The target, p24, has this sequence: MLTATALLLIGTFTSQPGESMDQFVTRVAPEAMAYTAQNNAEVCGAIGDDAGVLTLVLTTDSSSMECKVSKVRGKFTGLIFHTHTHKGNEGWANADLAHPGYLATPKKLLWQNQNKMRKLVDY

The starting binder is an antibody Fv: VH: QITLKESGPTLVKPTQTLTLTCTFSGFSLSFSRVTVSWIRQPPGKALEWLALIGRRNVKHNNPSLKSRLTVTKDTSKNQVVLTMTNMDPVDTATYYCARNGFFDTLGYWGQGTLVTVSS VL: DIQMTQSPSSLSTSVGDRVTITCRASQGIDDLLAWYQQKPGKAPKLLIYEAKYLQSGVASRFSGSGSGTDFTFTISSLQPEDVATYFCQQAQERPGTFGQGTKLEIK

Co-folded model of the target and the binder:
């Protein structure tokens, strides 16, 4: 019955000078995961490029099962970010994403597309 | 209790199209996160992953089988359907459906159905 | 495709023995590897995921280790009910490819 009808802004983040995409997401992911852990809610965003500065506007639908990316600052890079709540093997792999991007879980930070995954951090 | 069950013909002639249905109970395909895979196993040989269908109807077919495979989902019937065209005797195998878990591991499997392709 | 090569292809040993099966990937797959048990006429059963974590309900005598390209599956003390074929599967890249299997028998 309940739908994700209200967008809640969690934060807006930009890259530091010299940060790669992986470094930027690695720095931001713990803040997103802190929200997810505290609220049992997925957090997501589209990664943008604003005149050479990477951006990530993090929002939530307050759902433990989905998060719709709705905003990007700057030009969309084609990469998304989202978090998963803590679930065992019942969680789906990131192969279901329509776009490549990053996934933060309680245990890992990953890069992924429809075909392949790459681990960045083990927490 | 999560269960999956394959159904369809057990004998198919060369060149015919195989259609298999996977029926689920104990969970709903309408959940946005559910991914289902089809896997086959020729007698005495390795498992071969065929195709999957996931959330938002994202699909992925094994490229070695080119466009022979079509996978669809019918959430109202809680079913996933595999169609495989131009069957050949080398396609004789037990066909399984399975529910993908984290990292595409396969934690829930159907019992399998043997499909024999011969004239 | 990432090729998965298992060794040995078959193994015959005694109840109580330590069993070791290896799996090698044709390229690095981090720790994204699963082990399955398959008994005759049955579907595979997931035992281990992410190279080393036991699936819920799986006996502690089963274990796994490795990362990168070389992986090991171990049964610390073989039981009669462990007679089966064992498969590895890489889960880093689609299509998720399986090893050819190791048939385990009791002498």

The site spans target loops, a helical stretch around D96, and strands where nonpolar L110 and M117 lie among the lysines K108 and K119. VH initially reaches M65, W92 and D96, while VL meets N115, M117 and both lysines. Binder residues are marked VH or VL, and unmarked residues belong to the target. Numbering is sequential along each chain, with no antibody scheme applied. All structures and binding outcomes here are computed, not measured.

## Trial 1: VH R33->I/D104->Y

The first model carries VH R33->I/D104->Y, which appears to impair binding severely relative to the starting design. In CDR-H1, VH R33 forms a salt bridge with E42, hydrogen-bonds to H84 and the S64 and M65 backbones, and rests against M65 and W92. VH D104, in CDR-H3, only grazes A93. The variant cannot be placed reliably. Isoleucine cannot supply arginine's polar interactions, making it the likelier cause, though neither replacement is tested alone.

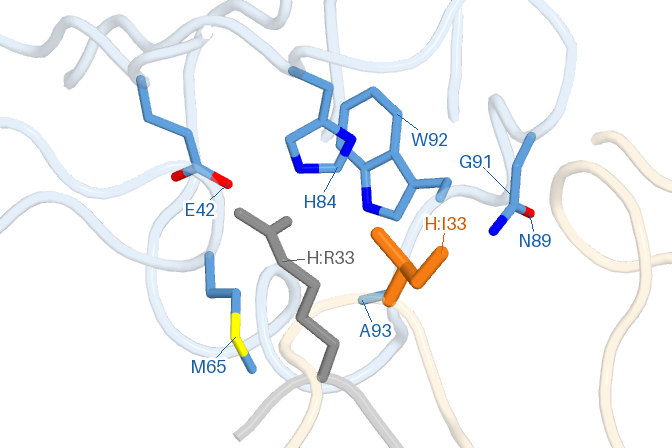
VH R33->I, with the old side chain gray, the new one orange, and target residues including E42, M65, H84 and W92 blue. Dashes in these pictures mark polar contacts in a single prediction; the text goes by what most predictions agree on, which may be fewer bonds.

## Trial 2: VL E93->A/R94->M

Scoring VL E93->A/R94->M suggests much poorer binding. In CDR-L3, VL E93 only brushes N115 and K116, but VL R94 lies against N115 and hydrogen-bonds to the backbones of A95, Q114 and N115. No dependable complex emerges for the variant. Methionine is long but lacks arginine's side-chain hydrogen-bond donors, which may contribute to the loss.

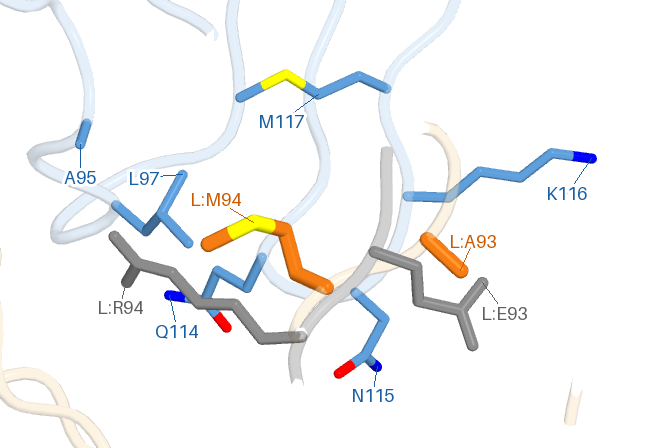
VL E93->A/R94->M near A95, Q114, N115 and K116.

## Trial 3: VL R94->F

Under VL R94->F, the interface is predicted to become far weaker. The binding geometry is again uncertain, but this time the loss traces to a single position. An aromatic ring apparently cannot substitute for a flexible, charged side chain that donates hydrogen bonds to the target backbone.

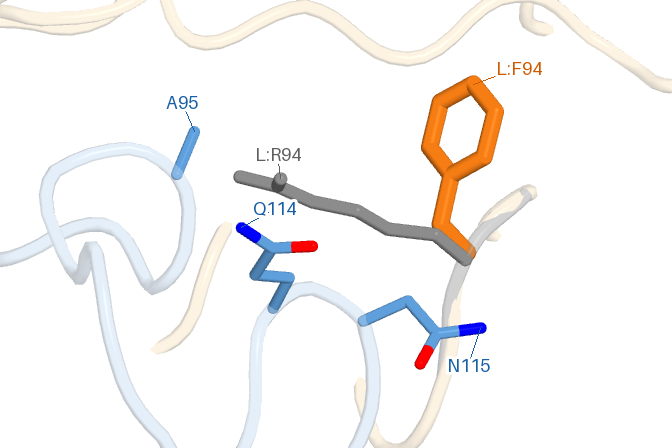
VL R94->F beside A95, Q114 and N115.

## Trial 4: VH F102->K

With VH F102->K in place, predicted binding is weaker than for the current lead, still the starting design. The original CDR-H3 ring sits against W92 and T105, while the lysine variant yields no trustworthy arrangement. A charged amine is costly to shield from water and probably suits the broad face of W92 poorly.

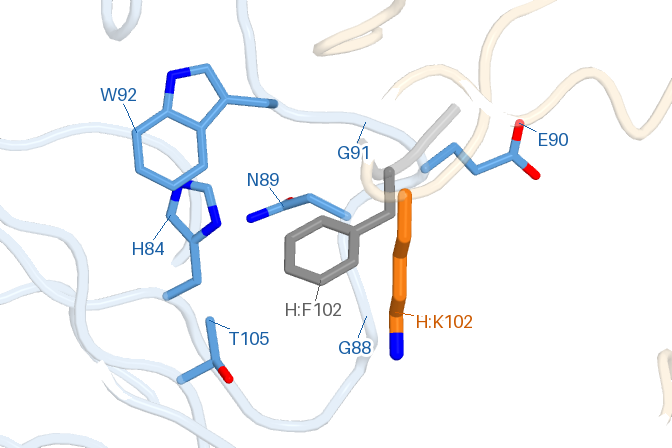
VH F102->K with N89, W92 and T105.

## Trial 5: VH G101->L

VH G101->L is worth a look because it improves modeled binding, and it becomes the current lead. The CDR-H3 glycine skims G91, W92 and A93, and leucine touches E90, G91 and A93 just as lightly. Elsewhere, VH H60 gains packing against Q114. The local contacts explain little, although replacing glycine may restrict the loop to a useful shape.

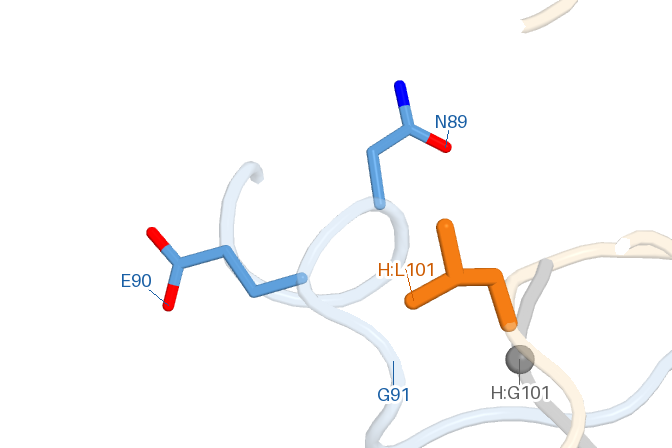
VH G101->L next to N89, E90 and G91.

## Trial 6: VH T35->G/V58->R

When VH T35->G/V58->R is applied, contact with the target is expected to strengthen, and both replacements are kept. In CDR-H1, VH T35 no longer holds its initial hydrogen bond to D96, and glycine makes no lasting contact either. In CDR-H2, VH V58 scarcely reaches Q114, whereas arginine hydrogen-bonds to the D96 backbone and lies against D96 and A98. VH L101 and VL Y49 also pick up N89, while VH R33 loses its packing with M65. Arginine's reach is a plausible explanation, but the gain belongs to the pair.

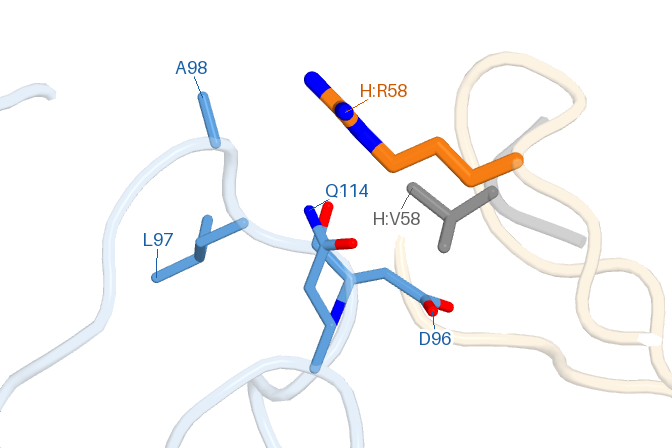
VH V58->R with D96, L97, A98 and Q114.

## Trial 7: VL L32->F

Modeled next is VL L32->F, which appears to enhance binding and joins the current lead. The CDR-L1 leucine packs only against M117, while phenylalanine spans L110, M117, R118 and K119. The larger ring probably covers this strand surface better, including the hydrocarbon stems of its charged residues. Elsewhere, VH V34 meets W92 and VH R58 forms a salt bridge with D96, though VH F102 loses contact with N89.

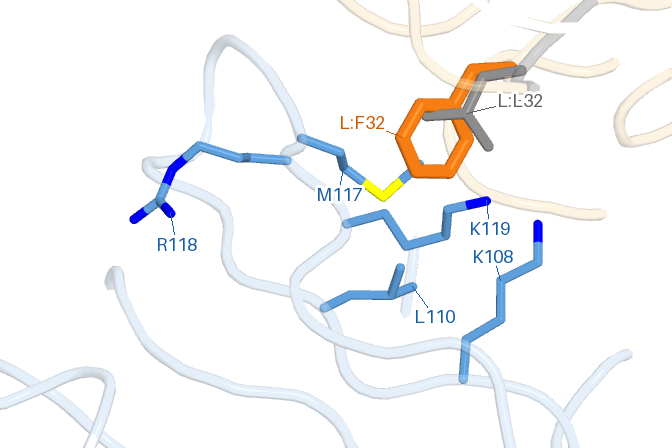
VL L32->F among K108, L110, M117, R118 and K119.

## Trial 8: VL Q92->Y

Scoring VL Q92->Y suggests essentially unchanged binding, so the current lead stays. Both CDR-L3 residues rest on M117 and pair with it backbone to backbone. Tyrosine gives up glutamine's additional hydrogen bond there but adds packing against K116. VH R33 also meets N94, and VH H60 and VH R99 gain hydrogen bonds to the target backbone. The gains and the loss may cancel.

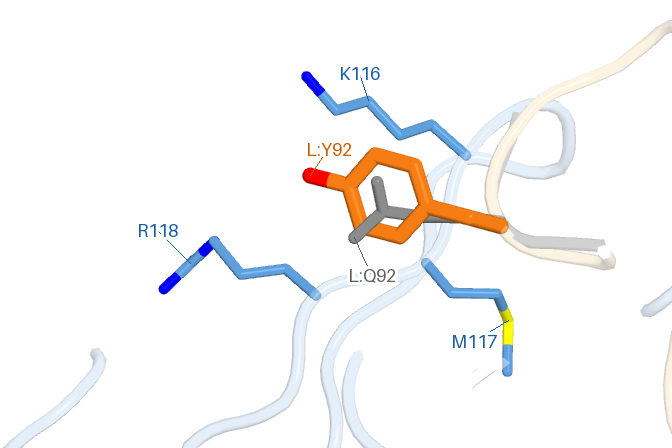
VL Q92->Y beside K116, M117 and R118.

## Trial 9: VH N100->I/D104->Y

Under VH N100->I/D104->Y, the computed interface becomes stronger, and both CDR-H3 replacements carry forward. VH N100 packs against A95, whereas isoleucine only skirts G91, W92 and A93. VH D104 has no consistent partner, and tyrosine lightly touches N94, Q114 and N115.

The benefit may come from a resettling of the interface. VH G35 gains a backbone hydrogen bond with G91, VH R58 meets A95, and VH H60 meets N94. Meanwhile, the VH R58 salt bridge disappears, along with packing of VH V34 on W92 and VL F32 on R118. Tyrosine's acceptance here adds to the suspicion that VH R33->I causes the loss in trial 1.

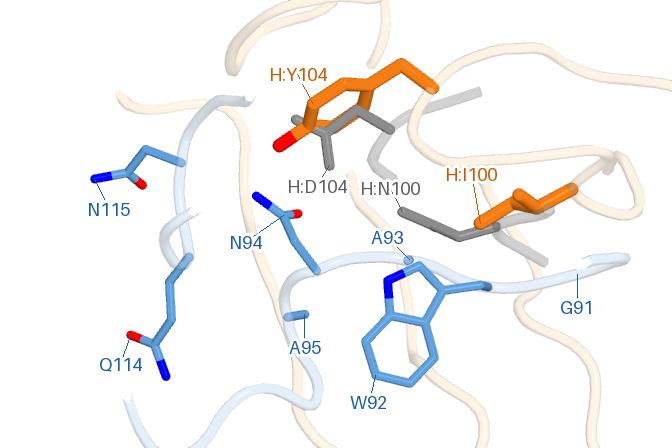
VH N100->I/D104->Y with G91 through A95, Q114 and N115.

## Trial 10: VL Q92->L

With VL Q92->L in place, predicted binding is far weaker than for the current lead. Leucine keeps the packing and backbone pairing with M117 but drops the additional hydrogen bond. VH G35 loses G91, VH H60 loses N94, and VL D30 trades its hydrogen bond to the K119 backbone for a salt bridge. Tyrosine drops the same M117 bond without penalty in an earlier lead, so that bond alone is an insufficient explanation, and the wider shifts may matter.

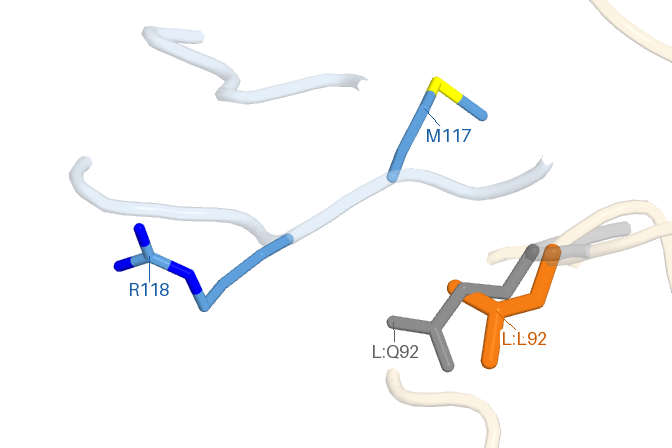
VL Q92->L beside M117 and R118.

## Trial 11: VH F102->Y

VH F102->Y is worth a look because it impairs modeled binding. Phenylalanine now nestles among N89, W92, L103, L110 and M117, but tyrosine retains only W92 and M117, and VH H60 loses N94. The added hydroxyl may be too polar or bulky for this largely nonpolar pocket. As with lysine, the replacement is dropped.

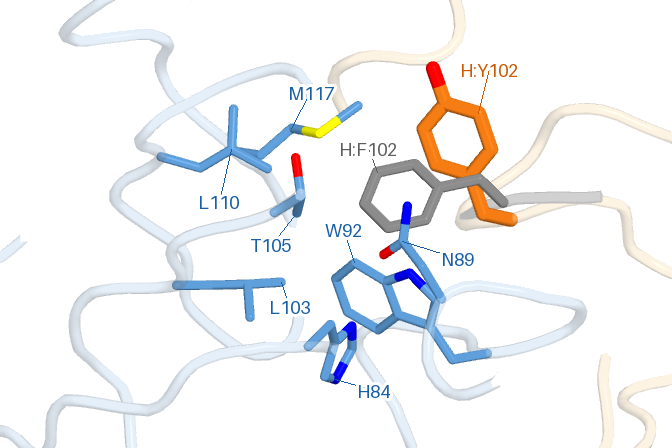
VH F102->Y among N89, W92, L103, L110 and M117.

## Trial 12: VH R99->W/VL F32->R

When VH R99->W/VL F32->R is applied, contact with the target is expected to weaken sharply. In CDR-H3, VH R99 now only grazes E90, its initial salt-bridge partner, while VL F32 lies against K108, L110, M117 and K119. The variant has no convincing placement. Tryptophan could crowd the loop and arginine could repel the lysines, but their effects cannot be separated.

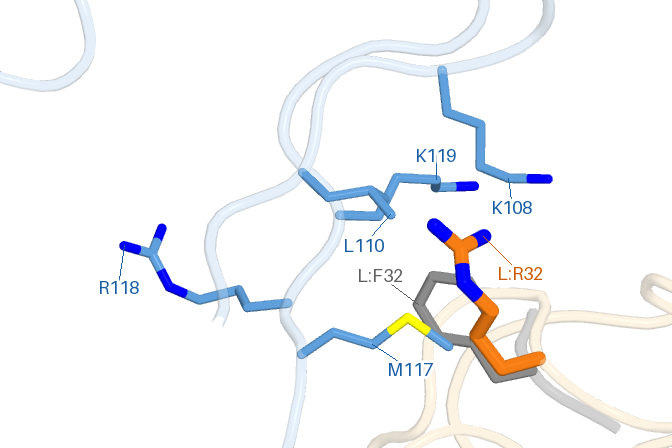
VL F32->R laid onto the earlier design's pose, near K108, L110, M117 and K119.

## Trial 13: VH N57->H/VL Y53->Q

The model here carries VH N57->H/VL Y53->Q, which appears to impair binding. In CDR-H2, neither asparagine nor histidine engages the target consistently. In CDR-L2, VL Y53 leans on K107, a contact glutamine does not maintain. Losing a ring against the lysine's stem is the likelier cause, though the VH replacement may contribute.

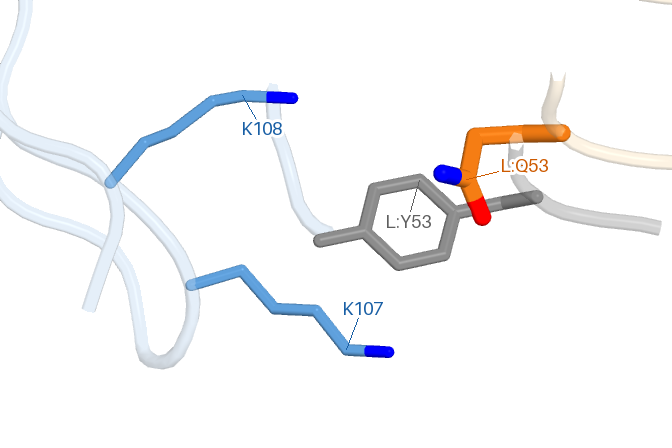
VL Y53->Q beside K107 and K108.

## Trial 14: VL F32->D

Scoring VL F32->D suggests much poorer binding, and the current lead stands. Aspartate might seem a match for K108 and K119, but it cannot reproduce the ring's coverage of L110 and M117, and the complex is no longer predicted with confidence. Taken with leucine and arginine, this suggests that broad nonpolar contact matters more here than charge.

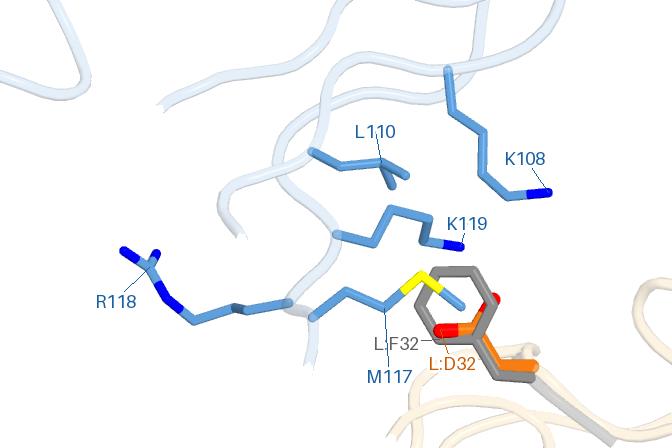
VL F32->D laid onto the earlier design's pose, near K108, L110, M117 and K119.

## The resulting design

The best design comes from trial 9 and is predicted to bind far better than the start. It carries VH T35->G/V58->R/N100->I/G101->L/D104->Y and VL L32->F.

Its sequence is: VH: QITLKESGPTLVKPTQTLTLTCTFSGFSLSFSRVGVSWIRQPPGKALEWLALIGRRNRKHNNPSLKSRLTVTKDTSKNQVVLTMTNMDPVDTATYYCARILFFYTLGYWGQGTLVTVSS VL: DIQMTQSPSSLSTSVGDRVTITCRASQGIDDFLAWYQQKPGKAPKLLIYEAKYLQSGVASRFSGSGSGTDFTFTISSLQPEDVATYFCQQAQERPGTFGQGTKLEIK

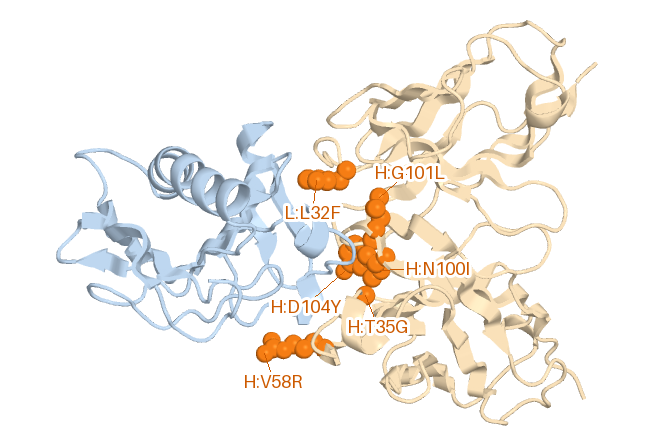
The whole final complex, with the target pale blue, the binder pale orange, and side chains that differ from the start as orange spheres.

For this target, the predictions favor an aromatic center. VH F102 fits against W92, L103, L110 and M117, and VL F32 covers the adjoining strand surface. VH F103 also packs there, though it is never varied. Around this center, they favor retaining VH R33, the hydrogen-bonding VL R94, and probably the ring of VL Y53. VL Q92 pairs with the M117 backbone, and tyrosine is tolerated there in the one lead tested. The acidic VL D31 and VL E50, also never varied, form salt bridges to the target's lysines.

The predictions also favor VH L101 and, as pairs, VH G35 with VH R58 and VH I100 with VH Y104. They disfavor charge at VL F32, lysine or even an added hydroxyl at VH F102, leucine at VL Q92, and nonpolar replacements for VL R94 and probably VH R33.